# Reading a Helical Interface: A Minibinder on a FliH/HrpE-Type Domain

The target is the flagellar assembly protein FliH/type III secretion system HrpE domain-containing protein from Actinomycetes, of which the sequence below may be only one domain. The binder is a 91-residue minibinder with three helices. Both the complexes described here and the verdicts on binding were computed from models, not measured at the bench.

Target sequence: MSSSSDTLVLRDPGAAGVTDLRMPDLRYDTAGHDGGRSGSADPFLEELADSVSNAARAQGYATGWAQGHRDAEVALELETEAAAERERTRAAEHAECLAALRRAAEVAQQELAHVCRRVDEQALELALELTRELVGSVVPDPAHVVDRVAGLLPEHDVCSVRLHPDVALAADELRELGVTVVADPTLERADAVAQADDHVVDLRVEGVLERLREVLS

Starting design: MSELDKELEAQAKKIVRLAKKVLEILEELKESQEDEEAKEALEFHIEFIEGIKEESEEILETKEYDIEKTPYLTYAFHVVSVITLALSFLA

Here is the predicted structure of the unmutated complex.
């Protein structure tokens, strides 16, 4: 009882035991005897009938074996192709997961950069406001203001420096450099305005802070 | 130690060093002032800079150098740097 062409399963070909494509006929082997001892009226015809039967059986076995081998090769090819498709699918899913992780990392980096920029802007404004409050409340040492101004002046071309009256009283260092000191009550104590021949050097605190804001922003 | 960790450590150390110098100058200025409003403004700044110093020191002690520390250390460095400039006008 062999499987039909609708199945790829190879079955045991029979109770007689088949192990070789060349000659599976056990009746032929077990006889070992000539058919001439059968005692039939025509021993030659009986032997011929056996030979034809054995040949037909051998041909049937060879045909079944060849078909079974071809069917197994097709099944292996189909399974191999299916396995390759499953592997391609897994690789695509892994690539998609990696791409998703990369996108998430990029978004996180962009958000951190955005937060840092906002913090920089807020820190600058806070620090400038704290500076204005401190400079507006604290009375500086007039000698320190003069030293600072003297260190900031260009070596040439300064004709005069305007200073708060209290600072101007302490400004002998500038007068020794040949600079005319002008008391200006509209200036704050930390302010200075230097006059060169053809331009003004603005050393007022608010002017310095505004230039700093422009450089840092 | 990663490159980020080295950058955060270096910045925190710089902040602590600058904050210590700023606090010395603020204390000297506070002692030189007679006006109570000026003393109060200086005390406010002293407390503010002390807070920055202490937070930066805590980061250095715990060695928790996360990328999330970057916004704070950027903030602290800007504040201390601008206050340093402000003190150059005064002392």
């Amino acid at each position: 009882m062999s499987s039909s062409s609708d199945t790829l399963v190879l079955r045991d070909p029979g109770a007689a035991g088949v192990t070789d494509l060349r000659m599976p006929d056990l009746r032929y082997d077990t006889a070992g005897h000539d058919g001439g001892r059968s005692g039939s009226a025509d021993p030659f015809l009986e032997e011929l009938a056996d030979s034809v039967s054995n040949a037909a059986r051998a041909q049937g076995y060879a045909t079944g074996w060849a078909q079974g081998h071809r069917d197994a090769e097709v099944a292996l090819e189909l399974e191999t192709e299916a396995a390759a498709e499953r592997e391609r699918t897994r690789a695509a899913e892994h690539a998609e997961c990696l791409a998703a992780l990369r996108r998430a990392a990029e978004v996180a980096q962009q958000e951190l950069a955005h937060v840092c920029r906002r913090v920089d802007e807020q820190a600058l404004e806070l620090a400038l406001e704290l500076t204005r409050e401190l400079v507006g409340s604290v009375v500086p040492d007039p000698a320190h203001v003069v030293d600072r101004v003297a260190g900031l002046l260009p070596e040439h071309d300064v004709c005069s420096v305007r200073l708060h009256p209290d600072v101007a009283l302490a400004a002998d260092e500038l007068r020794e450099l040949g600079v005319t000191v002008v008391a200006d009550p509209t200036l704050e104590r930390a302010d200075a305005v230097a006059q060169a021949d053809d331009h003004v050097v603005d050393l007022r605190v608010e002017g310095v802070l505004e230039r700093l804001r422009e450089v840092l922003s | 130690m990663s490159e980020l960790d080295k950058e955060l450590e270096a910045q925190a150390k710089k902040i602590v060093r600058l904050a210590k110098k700023v606090l010395e100058i603020l204390e000297e200025l506070k002692e030189s002032q007679e006006d109570e409003e000026a003393k109060e403004a200086l005390e406010f700044h002293i407390e503010f800079i002390e807070g920055i110093k202490e937070e930066s020191e805590e980061i250095l002690e715990t060695k928790e150098y996360d990328i999330e520390k970057t916004p704070y250390l950027t903030y602290a460095f800007h504040v201390v740097s601008v206050i340093t400039l402000a003190l150059s006008f005064l002392a």

In the modelled starting complex, the binder lay against a helical stretch of the target running from about Val119 to Ser137, rich in leucine, valine and alanine. It also met the loop at Val138 and Val139, a helix carrying His144, Arg148 and Leu152, and a region from Leu203 to Leu216.

Binder helix 3 supplied most of the contacts. Its Tyr75 lay on target Ala123 and Leu126, Val82 on Ala127 and Leu128, Leu85 on Leu212, Phe89 on Arg148, Val205 and Val208, and Leu90 on Leu134, Val135, Val138 and Pro140. From helix 2, binder Leu42, His45 and Phe48 covered target Leu130, Leu134 and Val138. In the loop between helices 1 and 2, the side chain of binder Gln33 hydrogen-bonded to the backbone of target Val139. Each variant below was built on the current lead, which at first was this design.

## The two ends of helix 3

The first variant combined threonine 74 to lysine, near the start of helix 3, with phenylalanine 89 to leucine, near its end. It was predicted to bind much worse, so the starting design remained the current lead. Lys74 formed a salt bridge with target Asp120 and touched Cys116, where Thr74 had made only slight contact with Asp120. Leu89 kept Arg148 and Val208 but lost Val205. The smaller side chain may have covered less nonpolar surface, yet one lost contact hardly accounts for so large a drop.

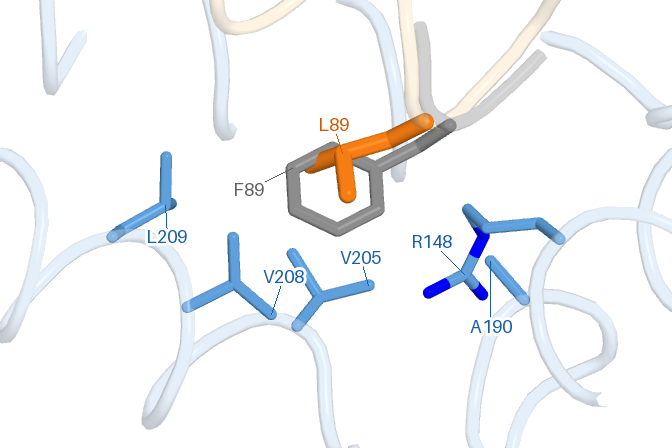
Phenylalanine 89 to leucine near target Arg148, Val205 and Val208, with the old side chain in gray, the new one in orange and the target's residues in blue. These views use one predicted model apiece and draw its polar contacts as dashes; a bond that most other predictions lack is treated as absent in the text.

The next variant carried tyrosine 75 to glycine and leucine 85 to methionine, both on helix 3. The predicted effect was close to neutral, and the lead was kept. Gly75 lost the tyrosine's firm contacts with target Ala123 and Leu126, leaving light touches on Val119, Asp120 and Ala123. Met85 stayed on Leu212, as expected of one flexible nonpolar side chain replacing another. Binder Val79 gained contact with Ala123, which may have offset part of the loss.

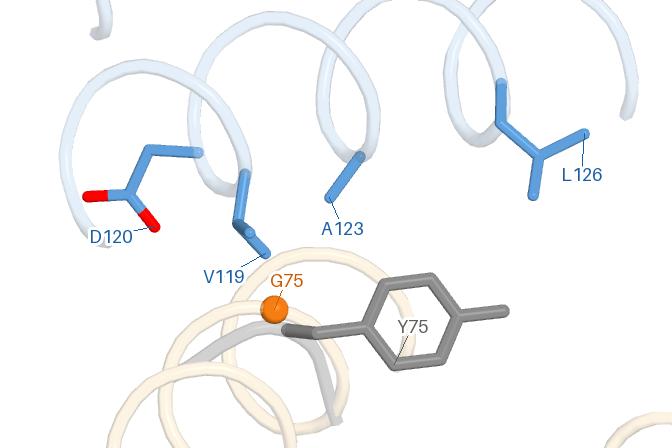
Tyrosine 75 to glycine beside target Val119, Asp120, Ala123 and Leu126.

## Where helices 2 and 3 face the leucine-rich helix

Histidine 45 to tryptophan, on helix 2, was paired with valine 79 to isoleucine, on helix 3. This variant was predicted to bind better, and it became the current lead. His45 had rested on target Leu130 and Leu134; Trp45 kept both and added Glu133. Ile79 made firm contact with Ala127 and Leu130, where Val79 had only grazed Ala127 and Ala123. Larger nonpolar side chains probably suited this surface. The binder also shifted in the model: Leu26 reached Leu134, Thr74 reached Asp120 and Tyr75 hydrogen-bonded to Gln122, while Ile67 left Leu112. The gain therefore belongs to the pair, not to either substitution alone.

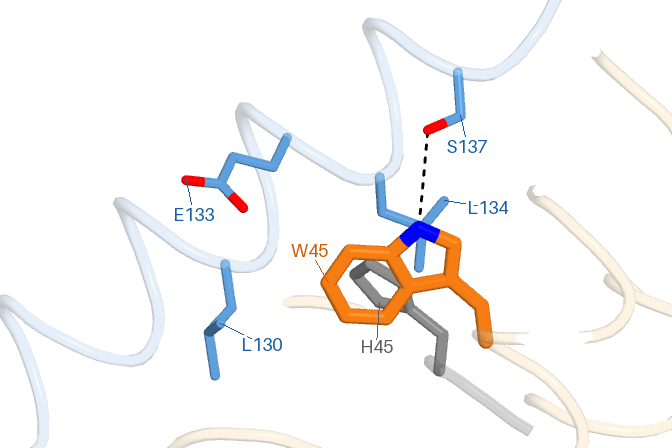
Histidine 45 to tryptophan against target Leu130, Glu133 and Leu134.

## The first loop and the end of the chain

Glutamine 33 to glutamate and aspartate 35 to glutamate altered the loop after helix 1, while leucine 90 to methionine altered the end of helix 3. Computed binding went down, and the lead did not change. Gln33 had held target Val139 by a side-chain hydrogen bond to its backbone; Glu33 made no lasting contact. Glu35 also lost the slight touch that Asp35 had on Val139. Met90 kept both of leucine's partners, Val135 and Val205. The weakened loop is the likelier cause, though the three substitutions were not separated.

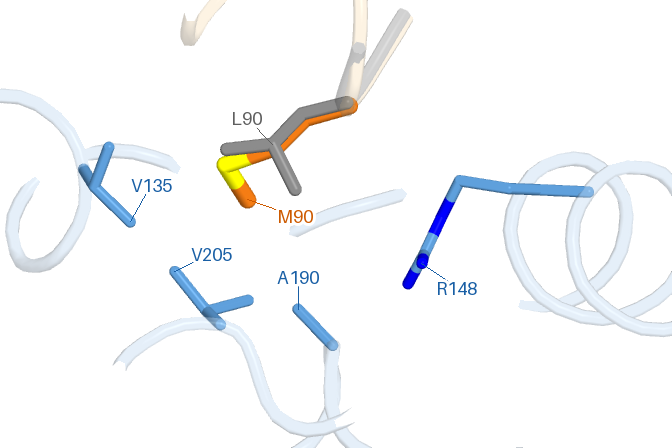
Leucine 90 to methionine near target Val135 and Val205.

## The middle of helix 3

Isoleucine 79 to valine and isoleucine 83 to glycine both trimmed side chains on helix 3. The combination was predicted to be strongly harmful and was not carried forward. Ile79 had covered target Ala127 and Leu130, and Ile83 had covered Thr131 and Leu134; their replacements held none of these. The binder shifted, with Gln33 and Leu42 gaining contact at Val138 and Leu42 also at Leu134, but Leu26, Leu29 and Trp45 each lost a contact. Removing so much nonpolar surface probably cost more than the shift recovered.

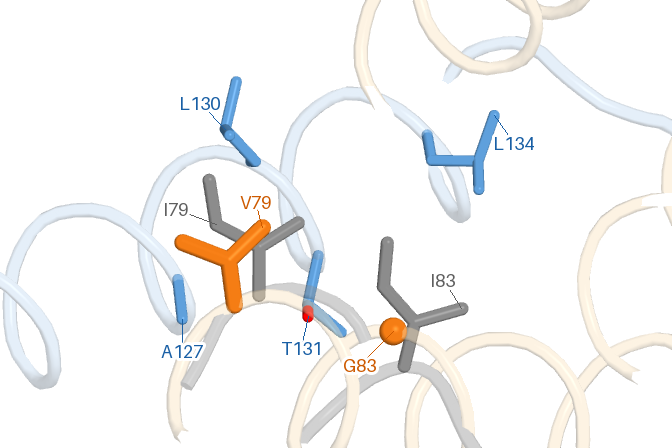
Isoleucine 79 to valine and isoleucine 83 to glycine near target Ala127, Leu130, Thr131 and Leu134.

The following variant brought together isoleucine 67 to leucine, serine 81 to arginine and isoleucine 83 to methionine, all on helix 3. It ranked higher than the current lead in the predictions and replaced it. Residue 67 made no lasting target contact before or after. Ser81 had made none either, but Arg81 reached target Leu216. Met83 kept Thr131 and Leu134 and added Leu130. Longer side chains probably helped by reaching more of the target. Elsewhere, His78 gained a hydrogen bond to Asp120, Leu42 gained Val138 and Thr74 lost Asp120. The three substitutions share the credit.

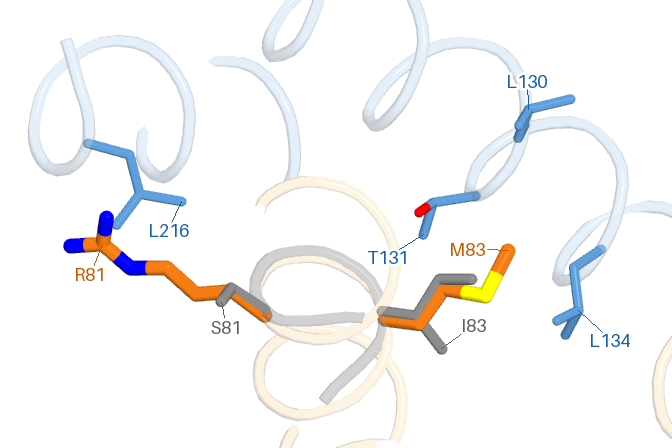
Isoleucine 83 to methionine and serine 81 to arginine, with target Leu130, Thr131, Leu134 and Leu216.

## The acidic spot and the nonpolar pocket around helix 3

Threonine 74 to lysine was tried again, now with serine 88 to proline. The pair was predicted to be harmless but no improvement, so the lead stayed. Lys74 kept the threonine's contact with target Val119 and added a salt bridge with Asp120, a natural match of opposite charges. Pro88 gained a backbone hydrogen bond to His144, and Leu90 gained Leu209. Why these additions brought no predicted benefit is not clear from the contacts.

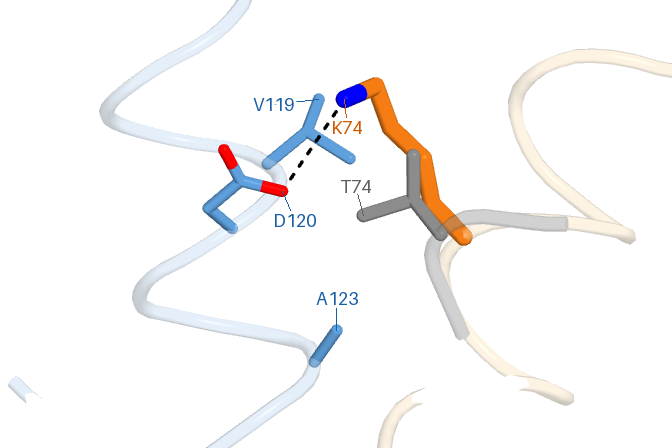
Threonine 74 to lysine near target Val119 and Asp120.

Alanine 41 to valine, on helix 2, was joined with leucine 90 to glutamine, on helix 3. The predicted effect was negative, and the substitutions were dropped. Residue 41 still only brushed target Ser137. Leu90 had touched Val135, Val205 and Val208, but Gln90 kept only Val135. A polar side chain is a poor match for three valines, which probably explains much of the loss.

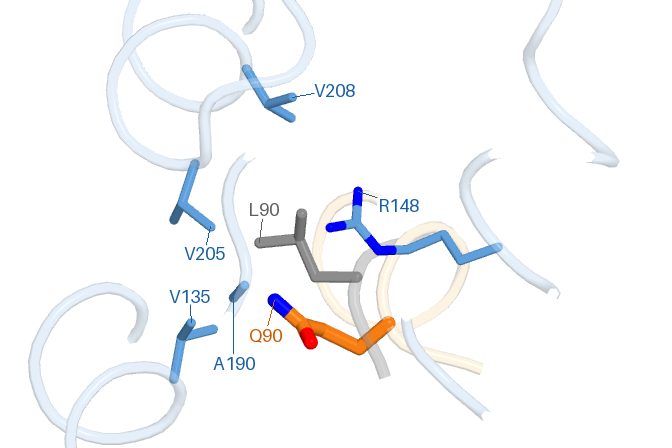
Leucine 90 to glutamine among target Val135, Val205 and Val208.

Alanine 86 to glutamate and leucine 90 to valine came next, both on helix 3. Computed binding went down sharply, and the current lead stood. Ala86 had lightly touched target Thr131, Leu209 and Leu212; Glu86 made fuller contact with all three, but this set a charged group against two leucines. Val90, shorter than leucine, kept Val135 and lost Val205 and Val208. Leu85 also lost Leu212. Buried charge and lost nonpolar contact may both have contributed.

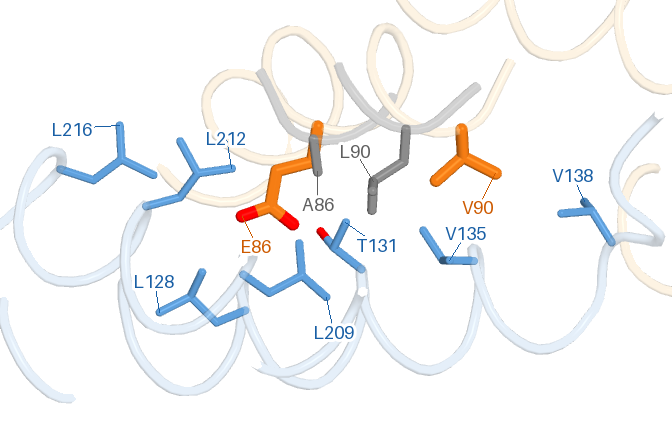
Leucine 90 to valine and alanine 86 to glutamate near target Thr131, Val135, Leu209 and Leu212.

## Helix 1, helix 2 and the target's central loop

Leucine 26 to serine, on helix 1, was combined with alanine 38 to valine, on helix 2. The variant was predicted to bind much worse, leaving the lead in place. Leu26 had covered target Leu134; Ser26, small and polar, made no lasting contact. Val38 gained firmer contact with Ser137. Leu42 traded Val138 for Leu134 and Tyr75 gained Val119, but Trp45 lost Glu133 and Met83 lost Leu130. Losing the nonpolar anchor on helix 1 is a plausible cause, though Val38 may also have disturbed the fit.

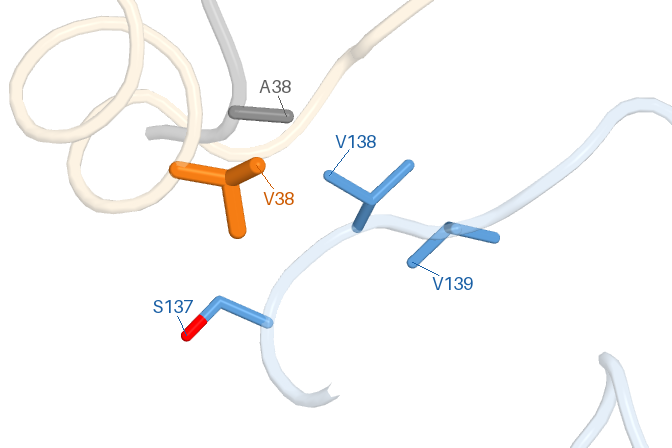
Alanine 38 to valine near target Ser137, Val138 and Val139.

Alanine 41 to serine, on helix 2, was paired with lysine 69 to glutamate, on helix 3. The predictions placed this variant level with the current lead, which was retained. Ser41 formed a hydrogen bond to target Ser137, where Ala41 had made only a faint touch. Residue 69 made no lasting target contact with either side chain. One added polar contact seems to have been worth little here.

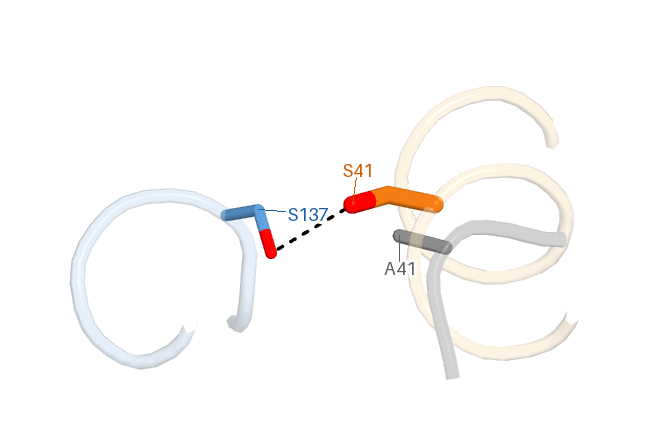
Alanine 41 to serine beside target Ser137.

## The aromatic and polar contacts of helices 2 and 3

Three substitutions were made together: tryptophan 45 to threonine, tyrosine 75 to valine and histidine 78 to valine. Computed binding fell heavily, so none was adopted. Thr45 kept target Leu134 but lost Leu130 and Glu133. Val75 kept Ala123 and gained Val119, but lost Gln122 and Leu126. Val78 kept Ala123 while giving up Leu124 and the contact and hydrogen bond with Asp120. Ile79 and Leu26 also lost their leucine contacts, although Ala86 gained Thr131. The loss of aromatic surface and a polar partner for Asp120 probably added up, but their shares cannot be divided.

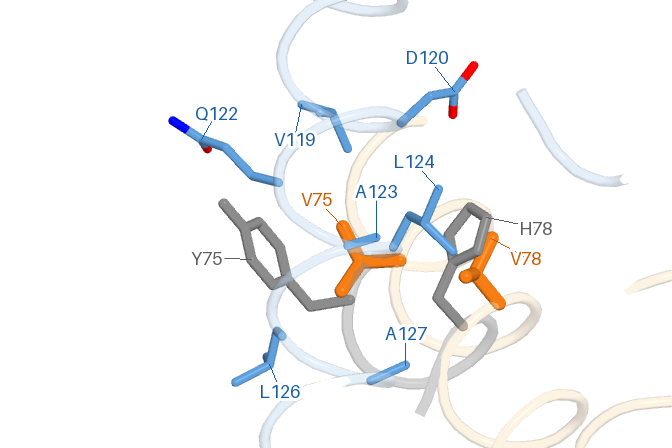
Histidine 78 to valine and tyrosine 75 to valine near target Asp120, Gln122, Ala123, Leu124 and Leu126.

## The end of helix 3

Serine 88 to proline was then joined with phenylalanine 89 to leucine. The predicted effect was positive, and this variant became the current lead. Pro88 lightly touched target Arg148 and Leu152, where Ser88 had made no lasting contact. Leu89 kept Leu152 and Val208, and its backbone gained a hydrogen bond to Arg148. Asp35 also gained Val139 and Leu90 gained Leu209, while Leu42 lost Val138. Leucine probably sufficed for this nonpolar patch. The same substitution at 89 had accompanied a large predicted loss in the starting design, so its effect appears to depend on its surroundings.

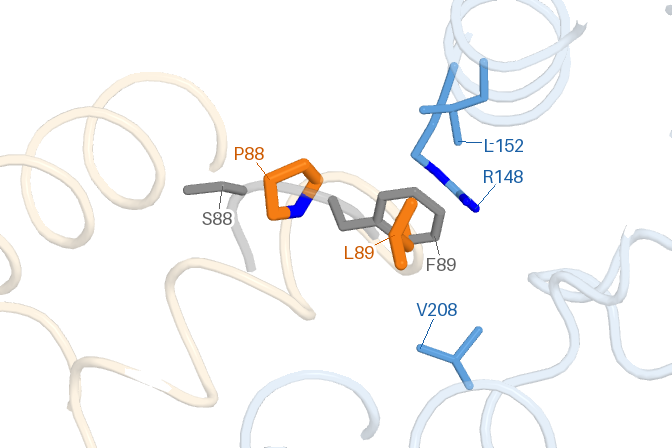
Phenylalanine 89 to leucine and serine 88 to proline near target Arg148, Leu152 and Val208.

## Polar additions and the chain terminus

Alanine 38 to serine, on helix 2, was tested with threonine 74 to lysine, on helix 3. The predicted change was negligible, and the lead was kept. Ser38 touched target Val138, and its side chain hydrogen-bonded to the backbone of Val139. Lys74 again formed a salt bridge with Asp120. Leu29, Ala41 and Leu42 each gained a contact, but Gln33 lost its hydrogen bond to Val139 and Asp35 lost the same residue. The gains and losses may simply have balanced.

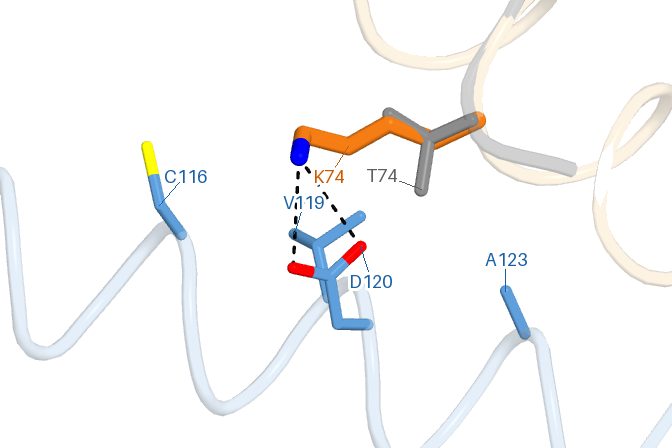
Threonine 74 to lysine near target Val119, Asp120 and Ala123.

Alanine 41 to serine returned with tyrosine 75 to asparagine and alanine 91 to glycine, the last at the chain's end. This variant ranked lower in the predictions and was set aside. Ser41 again hydrogen-bonded to target Ser137. Asn75 only grazed Ala123 and Leu126, which the tyrosine had held firmly, and Gly91 lost the backbone hydrogen bond to His144. The smaller, more polar side chain at 75 probably covered the nonpolar surface less well, but the loss at 91 may matter too.

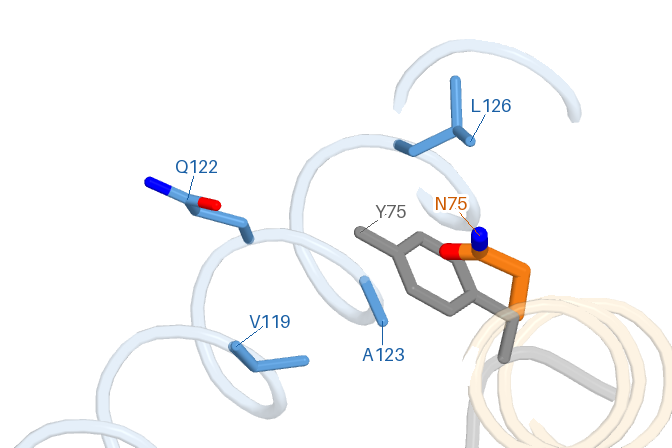
Tyrosine 75 to asparagine near target Ala123 and Leu126.

Alanine 41 to histidine was combined with alanine 91 to aspartate. The pair was predicted to be harmful, and the current lead remained unchanged. His41 made firmer contact with target Ser137, and Asp91 kept the backbone hydrogen bond to His144. However, neighboring Leu90 lost Val205, Val208 and Leu209. That lost nonpolar contact probably explains the decline, though which substitution caused it is unclear.

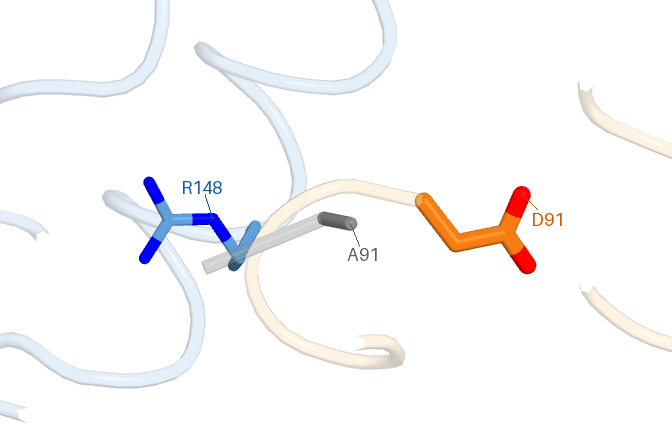
Alanine 91 to aspartate near target Arg148.

## The assembled interface

The overall best design was the lead established by proline 88 and leucine 89. It also carried tryptophan 45, leucine 67, isoleucine 79, arginine 81 and methionine 83, and it was predicted to bind much better than the starting design.

Final design: MSELDKELEAQAKKIVRLAKKVLEILEELKESQEDEEAKEALEFWIEFIEGIKEESEEILETKEYDLEKTPYLTYAFHIVRVMTLALPLLA

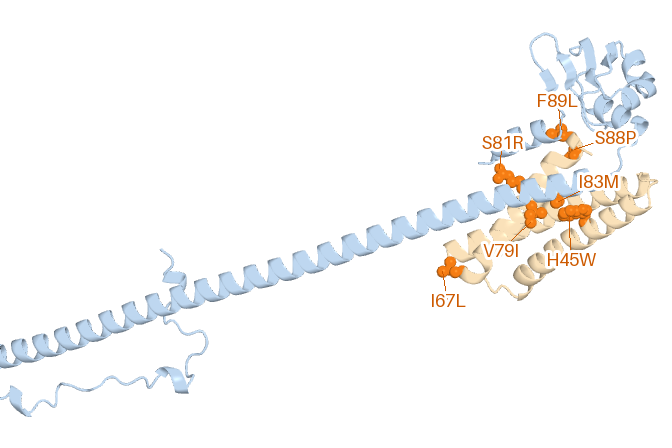
The whole final complex, with the target in pale blue, the binder in pale orange and the side chains that differ from the start shown as orange spheres.

## What this target wants from a binder

The predictions favor a broad nonpolar face against the target's leucine-rich helix. Binder positions 45, 79 and 83 carried its center, where tryptophan, isoleucine and methionine appeared in improved variants, while cutting these residues back accompanied large predicted losses. Leucine at 26 supported the same surface from helix 1.

At position 90, leucine is the favored choice: methionine, glutamine and valine all appeared in weaker variants, though never alone. Position 86 is best kept small and uncharged. Position 89 accepts leucine in the final setting, but not demonstrably in every setting.

Polar groups suit the edges. Glutamine 33 can hold the backbone of target Val139, and histidine 78 can meet Asp120. Lysine 74 can also pair with Asp120, yet it never accompanied a predicted gain. Tyrosine 75 offers useful contact, but glycine there was nearly neutral in one variant, so its importance remains uncertain. Serine at 38 or 41 added hydrogen bonds without a predicted benefit.

What to avoid, on this evidence, is trimming the nonpolar center, placing charge among the target's leucines, or disturbing the chain's end near leucine 90. Because most substitutions were tested in combination, these remain predicted preferences rather than proven rules.